The target is a DUF309 domain-containing protein from an unclassified Mesorhizobium, and the sequence used may be a single domain of it. The site is a largely helical surface of aromatic, aliphatic and acidic side chains, bordered by loops. The binder is a 115-residue nanobody (VHH), numbered sequentially rather than by an antibody scheme. All structures and binding changes described here are computational predictions, not experimental observations.

Target sequence: MTVAVGEALGSDVFLWGIDLFNHGYYWEAHEAWEPLWQAAKQSAQHRLFFKGLILLAAAGVKIREGKRVAAARHATRAAGLFRQVVRVPGGLFEKALGMTPAALAEHAQAIVAYPVVLREPKPAQPEPVFDFILAPVSESV

Starting nanobody sequence: QVQLVESGGGLVQAGGSLRLSCAASGFTFSRQLMAWYRQAPGKEREWVAAINRTGSYTKYADSVKGRFTISRDNAKNTVYLQMNSLKPEDTAVYYCYVLKKKGYWGQGTQVTVSA

The two are predicted to dock like this:
Amino acid sequence: MTVAVGEALGSDVFLWGIDLFNHGYYWEAHEAWEPLWQAAKQSAQHRLFFKGLILLAAAGVKIREGKRVAAARHATRAAGLFRQVVRVPGGLFEKALGMTPAALAEHAQAIVAYPVVLREPKPAQPEPVFDFILAPVSESV
Amino acid sequence: QVQLVESGGGLVQAGGSLRLSCAASGFTFSRQLMAWYRQAPGKEREWVAAINRTGSYTKYADSVKGRFTISRDNAKNTVYLQMNSLKPEDTAVYYCYVLKKKGYWGQGTQVTVSA
Repeated sequence: MTVAVGEALGSDVFLWGIDLFNHGYYWEAHEAWEPLWQAAKQSAQHRLFFKGLILLAAAGVKIREGKRVAAARHATRAAGLFRQVVRVPGGLFEKALGMTPAALAEHAQAIVAYPVVLREPKPAQPEPVFDFILAPVSESV
Repeated sequence: QVQLVESGGGLVQAGGSLRLSCAASGFTFSRQLMAWYRQAPGKEREWVAAINRTGSYTKYADSVKGRFTISRDNAKNTVYLQMNSLKPEDTAVYYCYVLKKKGYWGQGTQVTVSA
């Protein structure tokens, strides 16, 4: 994956990660975003943002595995990183999520306050465990 | 008024091939991941394949990997599933799927693979 940091949030790989996350493919979303995080060495804000998403995906993995403490730990870390993402001109991170990073931090923190009901994995279908979706703002038709 | 209409199902002998199509309307097709699911009699609906908005990324269930190919034509608002080396275990109703704020399903198309 060779995507410049300034183009990362519109890239196919970023949006693939969003689609995977929304469909419950948390390990795969983590894998899709990892190279973007590694490539963002020169942008502290992008590193916070991508690492937060990676940790939120890891929380999803742990919820699917029935590991409440690990899930809460990852979600708490993700929330902390998202709260450090500052607002920038043009709403770059807000447009990438369809919500503010602060709002996403609140969703992540809710996992800690209200433990997610453990789900038996179904071999036939991945199942989302979060009650929200990430909806990047796209250009009109 | 999202609409997904599958076609291309039918009866085929084991080892044969079929190509399913899903015509989509009521949303911006070129901005959405599309997926195929299937449901065999007496079983829960299971995911089969997914394709990202540009077609540059695909993912397959292990049971169909190497035999099925998902593709899309954004100019025609259509997603396809090419099914090769079909097995009786592939017998199912096949559904096209899109997730916006909620999941939307087509009516399905029957695929029957005889021994």

In the starting model, the nanobody's CDR2 lies along the target helix that carries Asp12, Val13, Leu15, Trp16 and Asp19. Target His23 meets both CDR1 and CDR3, and CDR1 also reaches target Ser138 and Glu139. Framework residues contact target Tyr25, Lys122 and Pro126. All substitutions are in the nanobody. Each variant is built on and compared with the working design, the best sequence up to that point, which is initially the starting nanobody.

The variant p.Leu33Glu + p.Asn52Met is predicted to weaken binding. In the working design, Leu33 of CDR1 packs against target Trp16, Asp19 and His23, and Asn52 of CDR2 rests on the same Trp16. The variant cannot be placed reliably, so its contacts are unknown. A glutamate at 33 would replace a nonpolar contact with a negative charge beside target Asp19, a plausible penalty, although the methionine may also contribute. Neither substitution is kept.

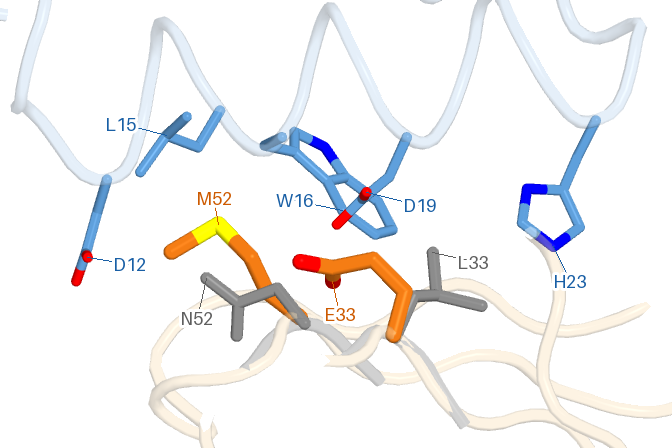
Substitutions p.Leu33Glu + p.Asn52Met, laid onto the earlier design's pose, with old side chains in gray, new ones in orange and target Asp12, Leu15, Trp16, Asp19 and His23 in blue. Dashes in these pictures mark polar contacts in a single prediction; the description keeps to bonds found in a majority of the models.

For p.Thr54Leu + p.Tyr97Asp, the prediction is much weaker binding. Thr54 of CDR2 sits against target Asp12 and hydrogen bonds to it, whereas Tyr97 of CDR3 only grazes target His23. Leucine has no hydroxyl to offer the aspartate, and aspartate at 97 exchanges a large ring for a short, charged group. Either could explain the loss, and no dependable model of the complex is available to distinguish them. The pair is discarded.

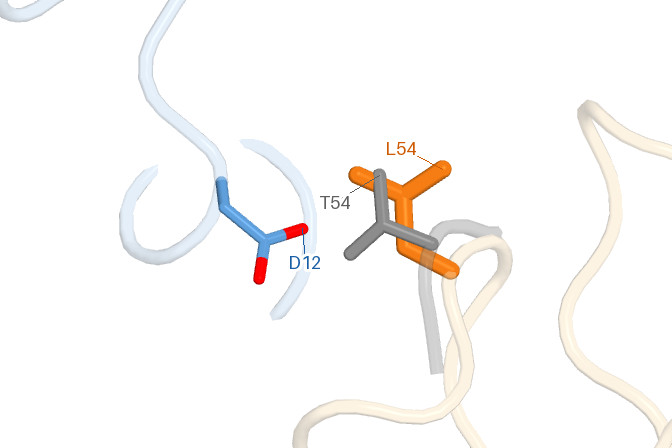
Substitution p.Thr54Leu, shown with target Asp12.

The combination p.Ser56Asp + p.Lys100Thr is predicted to be strongly deleterious. Ser56 of CDR2 also hydrogen bonds to target Asp12, while Lys100 of CDR3 makes only marginal contact with target Ile133. The variant's binding mode is unresolved, but aspartate at 56 would put a carboxylate where a hydrogen-bond donor faced another carboxylate. Losing the lysine also removes positive charge from a binder facing an acidic site. The working design is unchanged.

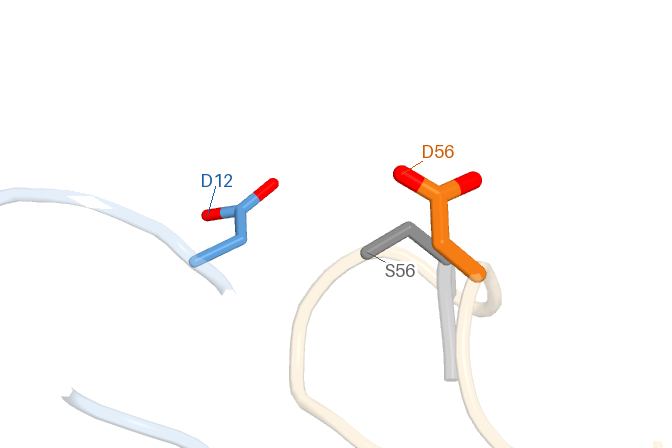
Substitution p.Ser56Asp, shown with target Asp12.

With p.Thr28Tyr + p.Leu99Asn, binding is predicted to weaken sharply. Thr28 of CDR1 lies at the edge of the interface, just brushing target Val141, and Leu99 of CDR3 packs against target Asn22 and His23. The variant has no well-defined position on the target. Replacing leucine with a polar amide may give up useful packing, though an effect of the bulky tyrosine cannot be excluded. Both substitutions are dropped.

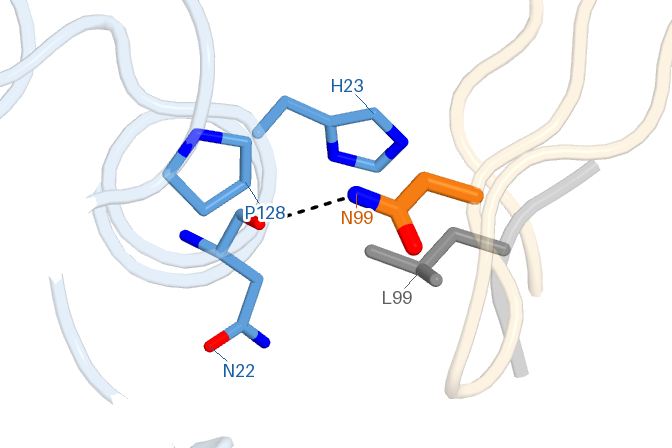
Substitution p.Leu99Asn, shown with target Asn22, His23 and Pro128.

The variant p.Leu33Phe + p.Tyr57Ile is predicted to be deleterious. Leu33 and the CDR2 residue Tyr57 both contact target Trp16, and Tyr57 also covers target Asp12 and Val13. Both replacements are hydrophobic, yet the complex is no longer modelled with confidence. Shape may therefore matter: a rigid ring could crowd position 33, and a branched isoleucine could fit less well than the flat tyrosine. Neither is retained.

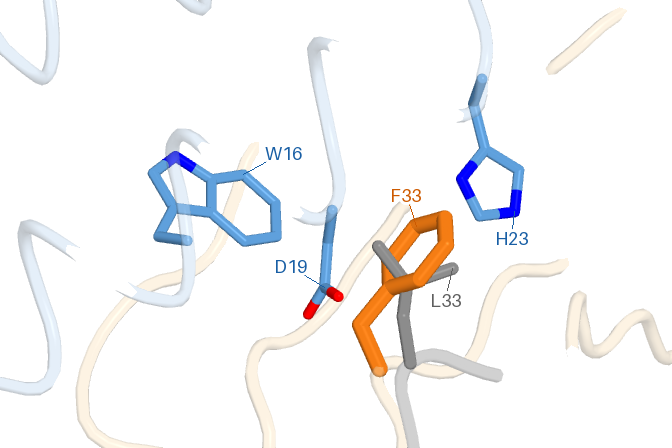
Substitution p.Leu33Phe, shown with target Trp16, Asp19 and His23.

On its own, p.Tyr57Phe is predicted to be neutral. Phenylalanine packs against target Asp12, Val13 and Trp16 just as tyrosine does. The ring thus appears to supply the useful contact, with little contribution from the hydroxyl. The working design keeps Tyr57.

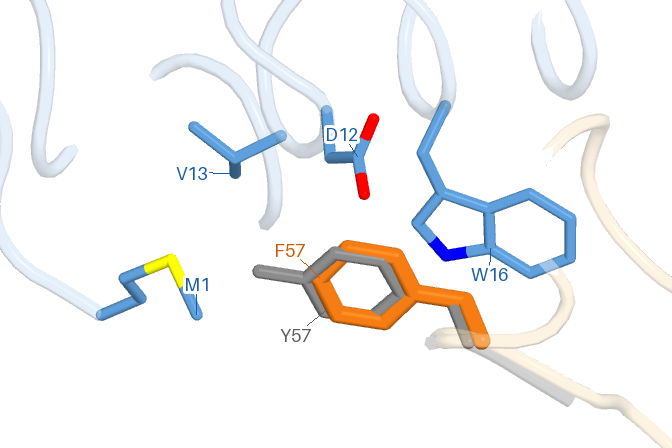
Substitution p.Tyr57Phe, shown with target Met1, Asp12, Val13 and Trp16.

Weaker binding is predicted for p.Arg31Thr + p.Asn52Gln. Arg31 of CDR1 lies against target Ser138 and Glu139, and Asn52 against target Trp16. Threonine gives up both reach and positive charge near the glutamate, while glutamine lengthens the side chain next to the tryptophan. The variant's placement is too uncertain to show which change matters, and the pair is set aside.

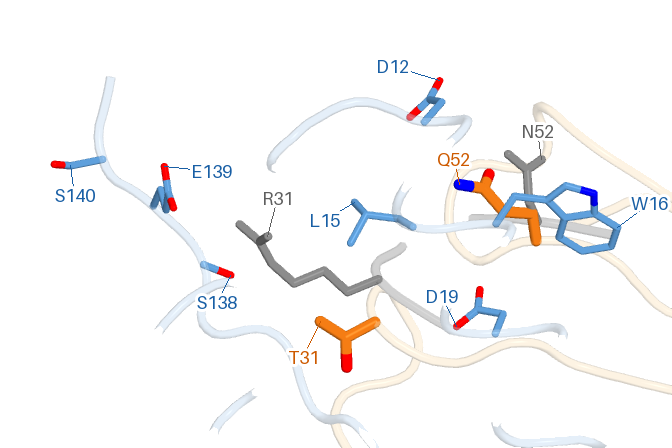
Substitutions p.Arg31Thr + p.Asn52Gln, shown with target Asp12, Leu15, Trp16, Asp19, Ser138, Glu139 and Ser140.

The pair p.Tyr57Phe + p.Tyr97Asn is predicted to weaken binding severely. No reliable complex emerges. Because p.Tyr57Phe alone is neutral in the same background, the loss points to position 97, which is also altered in the strongly disfavored variant containing p.Tyr97Asp. The slight contact between Tyr97 and target His23 hardly explains so large an effect, and the ring may instead support the nanobody's own binding surface. This variant is not carried forward.

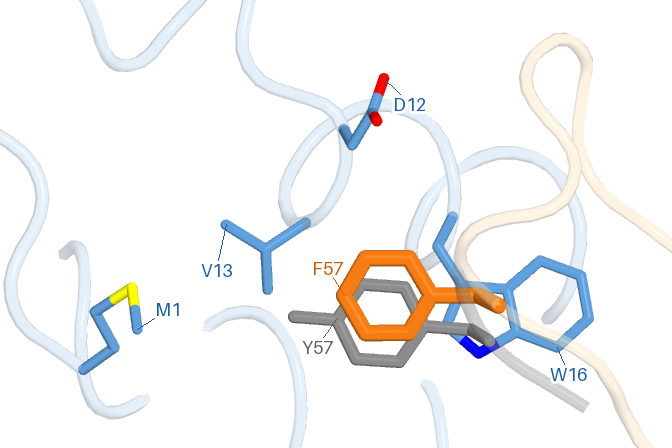
Substitution p.Tyr57Phe, shown with target Met1, Asp12, Val13 and Trp16.

The substitutions p.Arg53Tyr + p.Tyr57Asp are together predicted to be highly deleterious. Arg53 of CDR2 packs on target Leu15 and forms a salt bridge with target Asp19, which tyrosine cannot reproduce. Aspartate at 57 would remove the ring from target Val13 and Trp16 and bring negative charge close to target Asp12. Both are credible causes, but the variant's contacts cannot be determined. The starting sequence remains the working design.

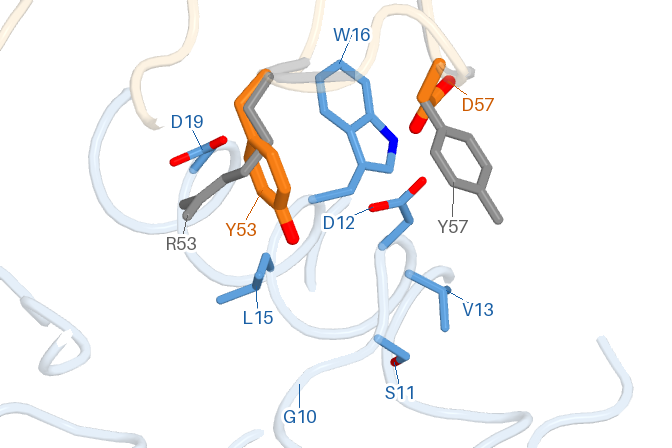
Substitutions p.Arg53Tyr + p.Tyr57Asp, laid onto the earlier design's pose, with target Gly10, Ser11, Asp12, Val13, Leu15, Trp16 and Asp19.

The substitution p.Leu33Met is predicted to strengthen binding. Methionine contacts the same target residues as leucine, namely Trp16, Asp19 and His23, so no new partner accounts for the gain. Its flexible, unbranched side chain may simply fit among them better. That reading is consistent with the unfavorable predictions for variants carrying charged glutamate or rigid phenylalanine here, although each of those has a second substitution. Met33 enters the working design.

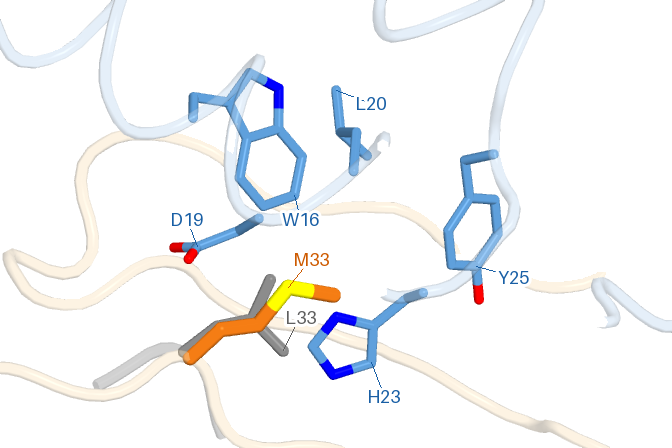
Substitution p.Leu33Met, shown with target Trp16, Asp19, Leu20, His23 and Tyr25.

The variant p.Gln32Arg + p.Tyr57Phe is predicted to be beneficial. Gln32 of CDR1 has no persistent contact with the target, whereas Arg32 lies against target Glu139, forms a salt bridge with it and hydrogen bonds to its backbone. Phe57 preserves the packing on target Asp12, Val13 and Trp16. Elsewhere, framework Trp47 gains a backbone hydrogen bond with target Gln125. Since p.Tyr57Phe alone is neutral in the starting background, the arginine is the likelier source of the gain. Both substitutions are carried forward.

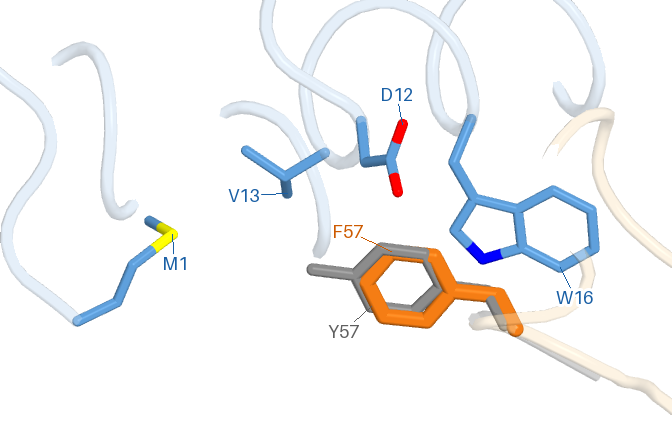
Substitution p.Tyr57Phe, shown with target Met1, Asp12, Val13 and Trp16.

For p.Phe27Trp + p.Asn52Thr, a large loss of binding is predicted. Phe27 of CDR1 has only a glancing contact with target Val141, and Asn52 rests on target Trp16. The larger tryptophan might distort CDR1, or the branched threonine might sit poorly against the target's indole ring. With no trustworthy placement of the variant, both ideas remain conjecture. Neither substitution is adopted.

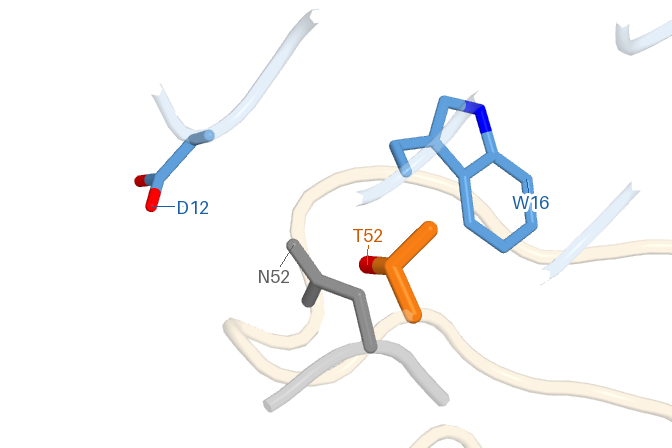
Substitution p.Asn52Thr, shown with target Asp12 and Trp16.

Introducing p.Phe57Lys is predicted to weaken binding. Lysine still touches target Trp16 but loses the contacts that phenylalanine makes with target Asp12 and Val13, and it forms no salt bridge with the aspartate. This patch appears to favor a broad ring over a complementary charge, in keeping with the equivalence of tyrosine and phenylalanine and the poorer variants containing isoleucine or aspartate. Phe57 stays.

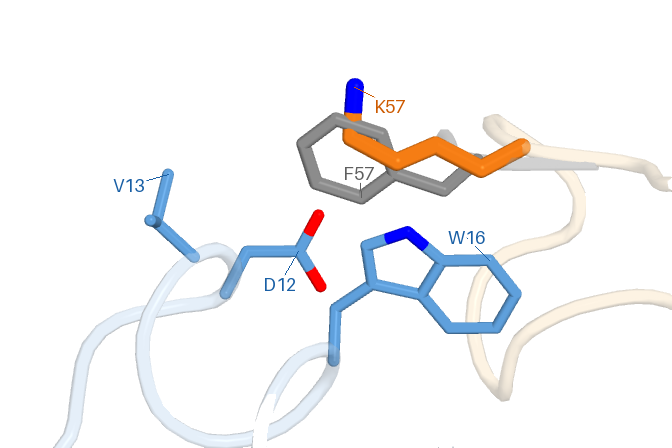
Substitution p.Phe57Lys, shown with target Asp12, Val13 and Trp16.

The substitution p.Leu99Lys is predicted to be strongly deleterious. Lysine packs against target Asn22 and His23, as leucine does, so the contacts alone do not explain the result. One possibility is the cost of partly burying a charge with no acidic partner. Together with the variant containing p.Leu99Asn, this suggests that the position prefers a nonpolar side chain even though its target neighbors are polar. Leu99 is retained.

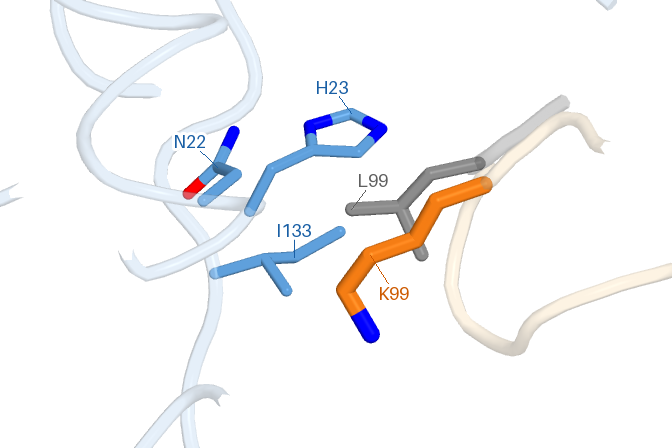
Substitution p.Leu99Lys, shown with target Asn22, His23 and Ile133.

With p.Arg31Lys + p.Asn52Ser, binding is predicted to strengthen. In the working design, Arg31 packs on target Ser138 and hydrogen bonds to its backbone. Lysine keeps the hydrogen bond and the positive charge but not the packing, and Ser52 contacts target Trp16 as asparagine does. Neither residue gains a partner, so the cause is unclear. A small, unbranched residue may suit position 52, given that variants with methionine, glutamine or threonine there fare worse, but none of these changes is tested alone. Both substitutions join the working design.

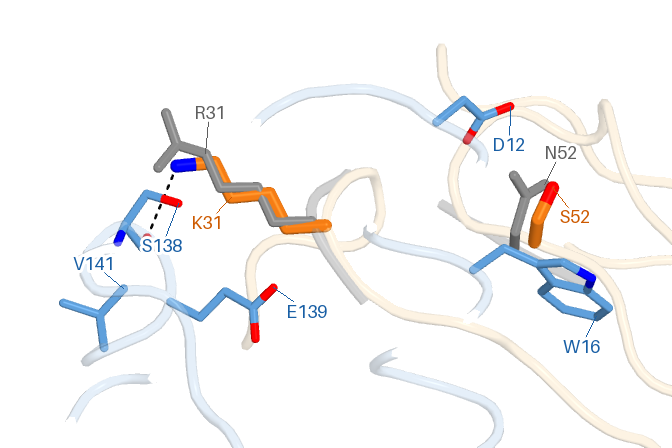
Substitutions p.Arg31Lys + p.Asn52Ser, shown with target Asp12, Trp16, Ser138, Glu139 and Val141.

The best design overall is therefore p.Arg31Lys + p.Gln32Arg + p.Leu33Met + p.Asn52Ser + p.Tyr57Phe, which is predicted to bind much more strongly than the starting nanobody.

Final nanobody sequence: QVQLVESGGGLVQAGGSLRLSCAASGFTFSKRMMAWYRQAPGKEREWVAAISRTGSFTKYADSVKGRFTISRDNAKNTVYLQMNSLKPEDTAVYYCYVLKKKGYWGQGTQVTVSA

Its interface is modelled with confidence. Met33 now also reaches target Tyr25, and Tyr97 packs on target His23. Arg32 keeps its hydrogen bond to the backbone of target Glu139, but the salt bridge to that residue now comes from Arg53, which also retains its pairing with target Asp19.

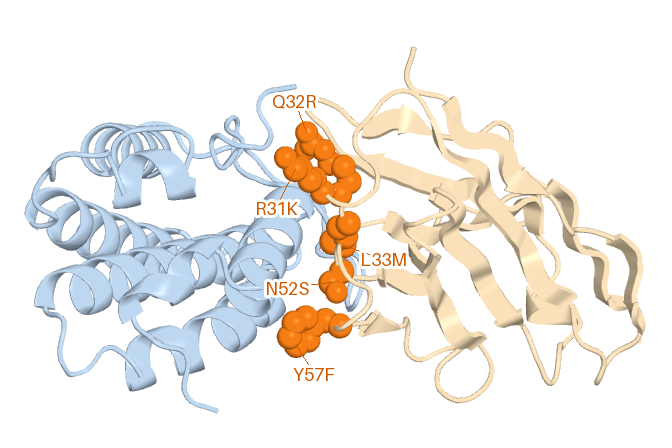
The whole final complex, with the target in pale blue, the nanobody in pale orange and the side chains that differ from the start as orange spheres.

The predictions favor a binder that fits closely around target Trp16 and His23 and meets the surrounding acidic residues with hydrogen-bond donors and positive charges. The best-supported nanobody choices are flexible, nonpolar methionine at 33, an aromatic ring at 57 and leucine at 99, followed by tyrosine at 97 and arginine at 32, facing target Glu139. Evidence from paired substitutions more tentatively favors a long basic residue at 31, serine at 52, arginine at 53 for target Asp19, and small hydroxyl-bearing residues at 54 and 56 for target Asp12. Glu44, Trp47 and Lys59 contact target Lys122, Tyr25 and Glu28, respectively, but are never varied. The predictions argue against placing carboxylates near target Asp12 or Asp19, replacing Tyr97 with a small polar residue, and putting lysine at the packing positions 57 and 99, however acidic the site is overall.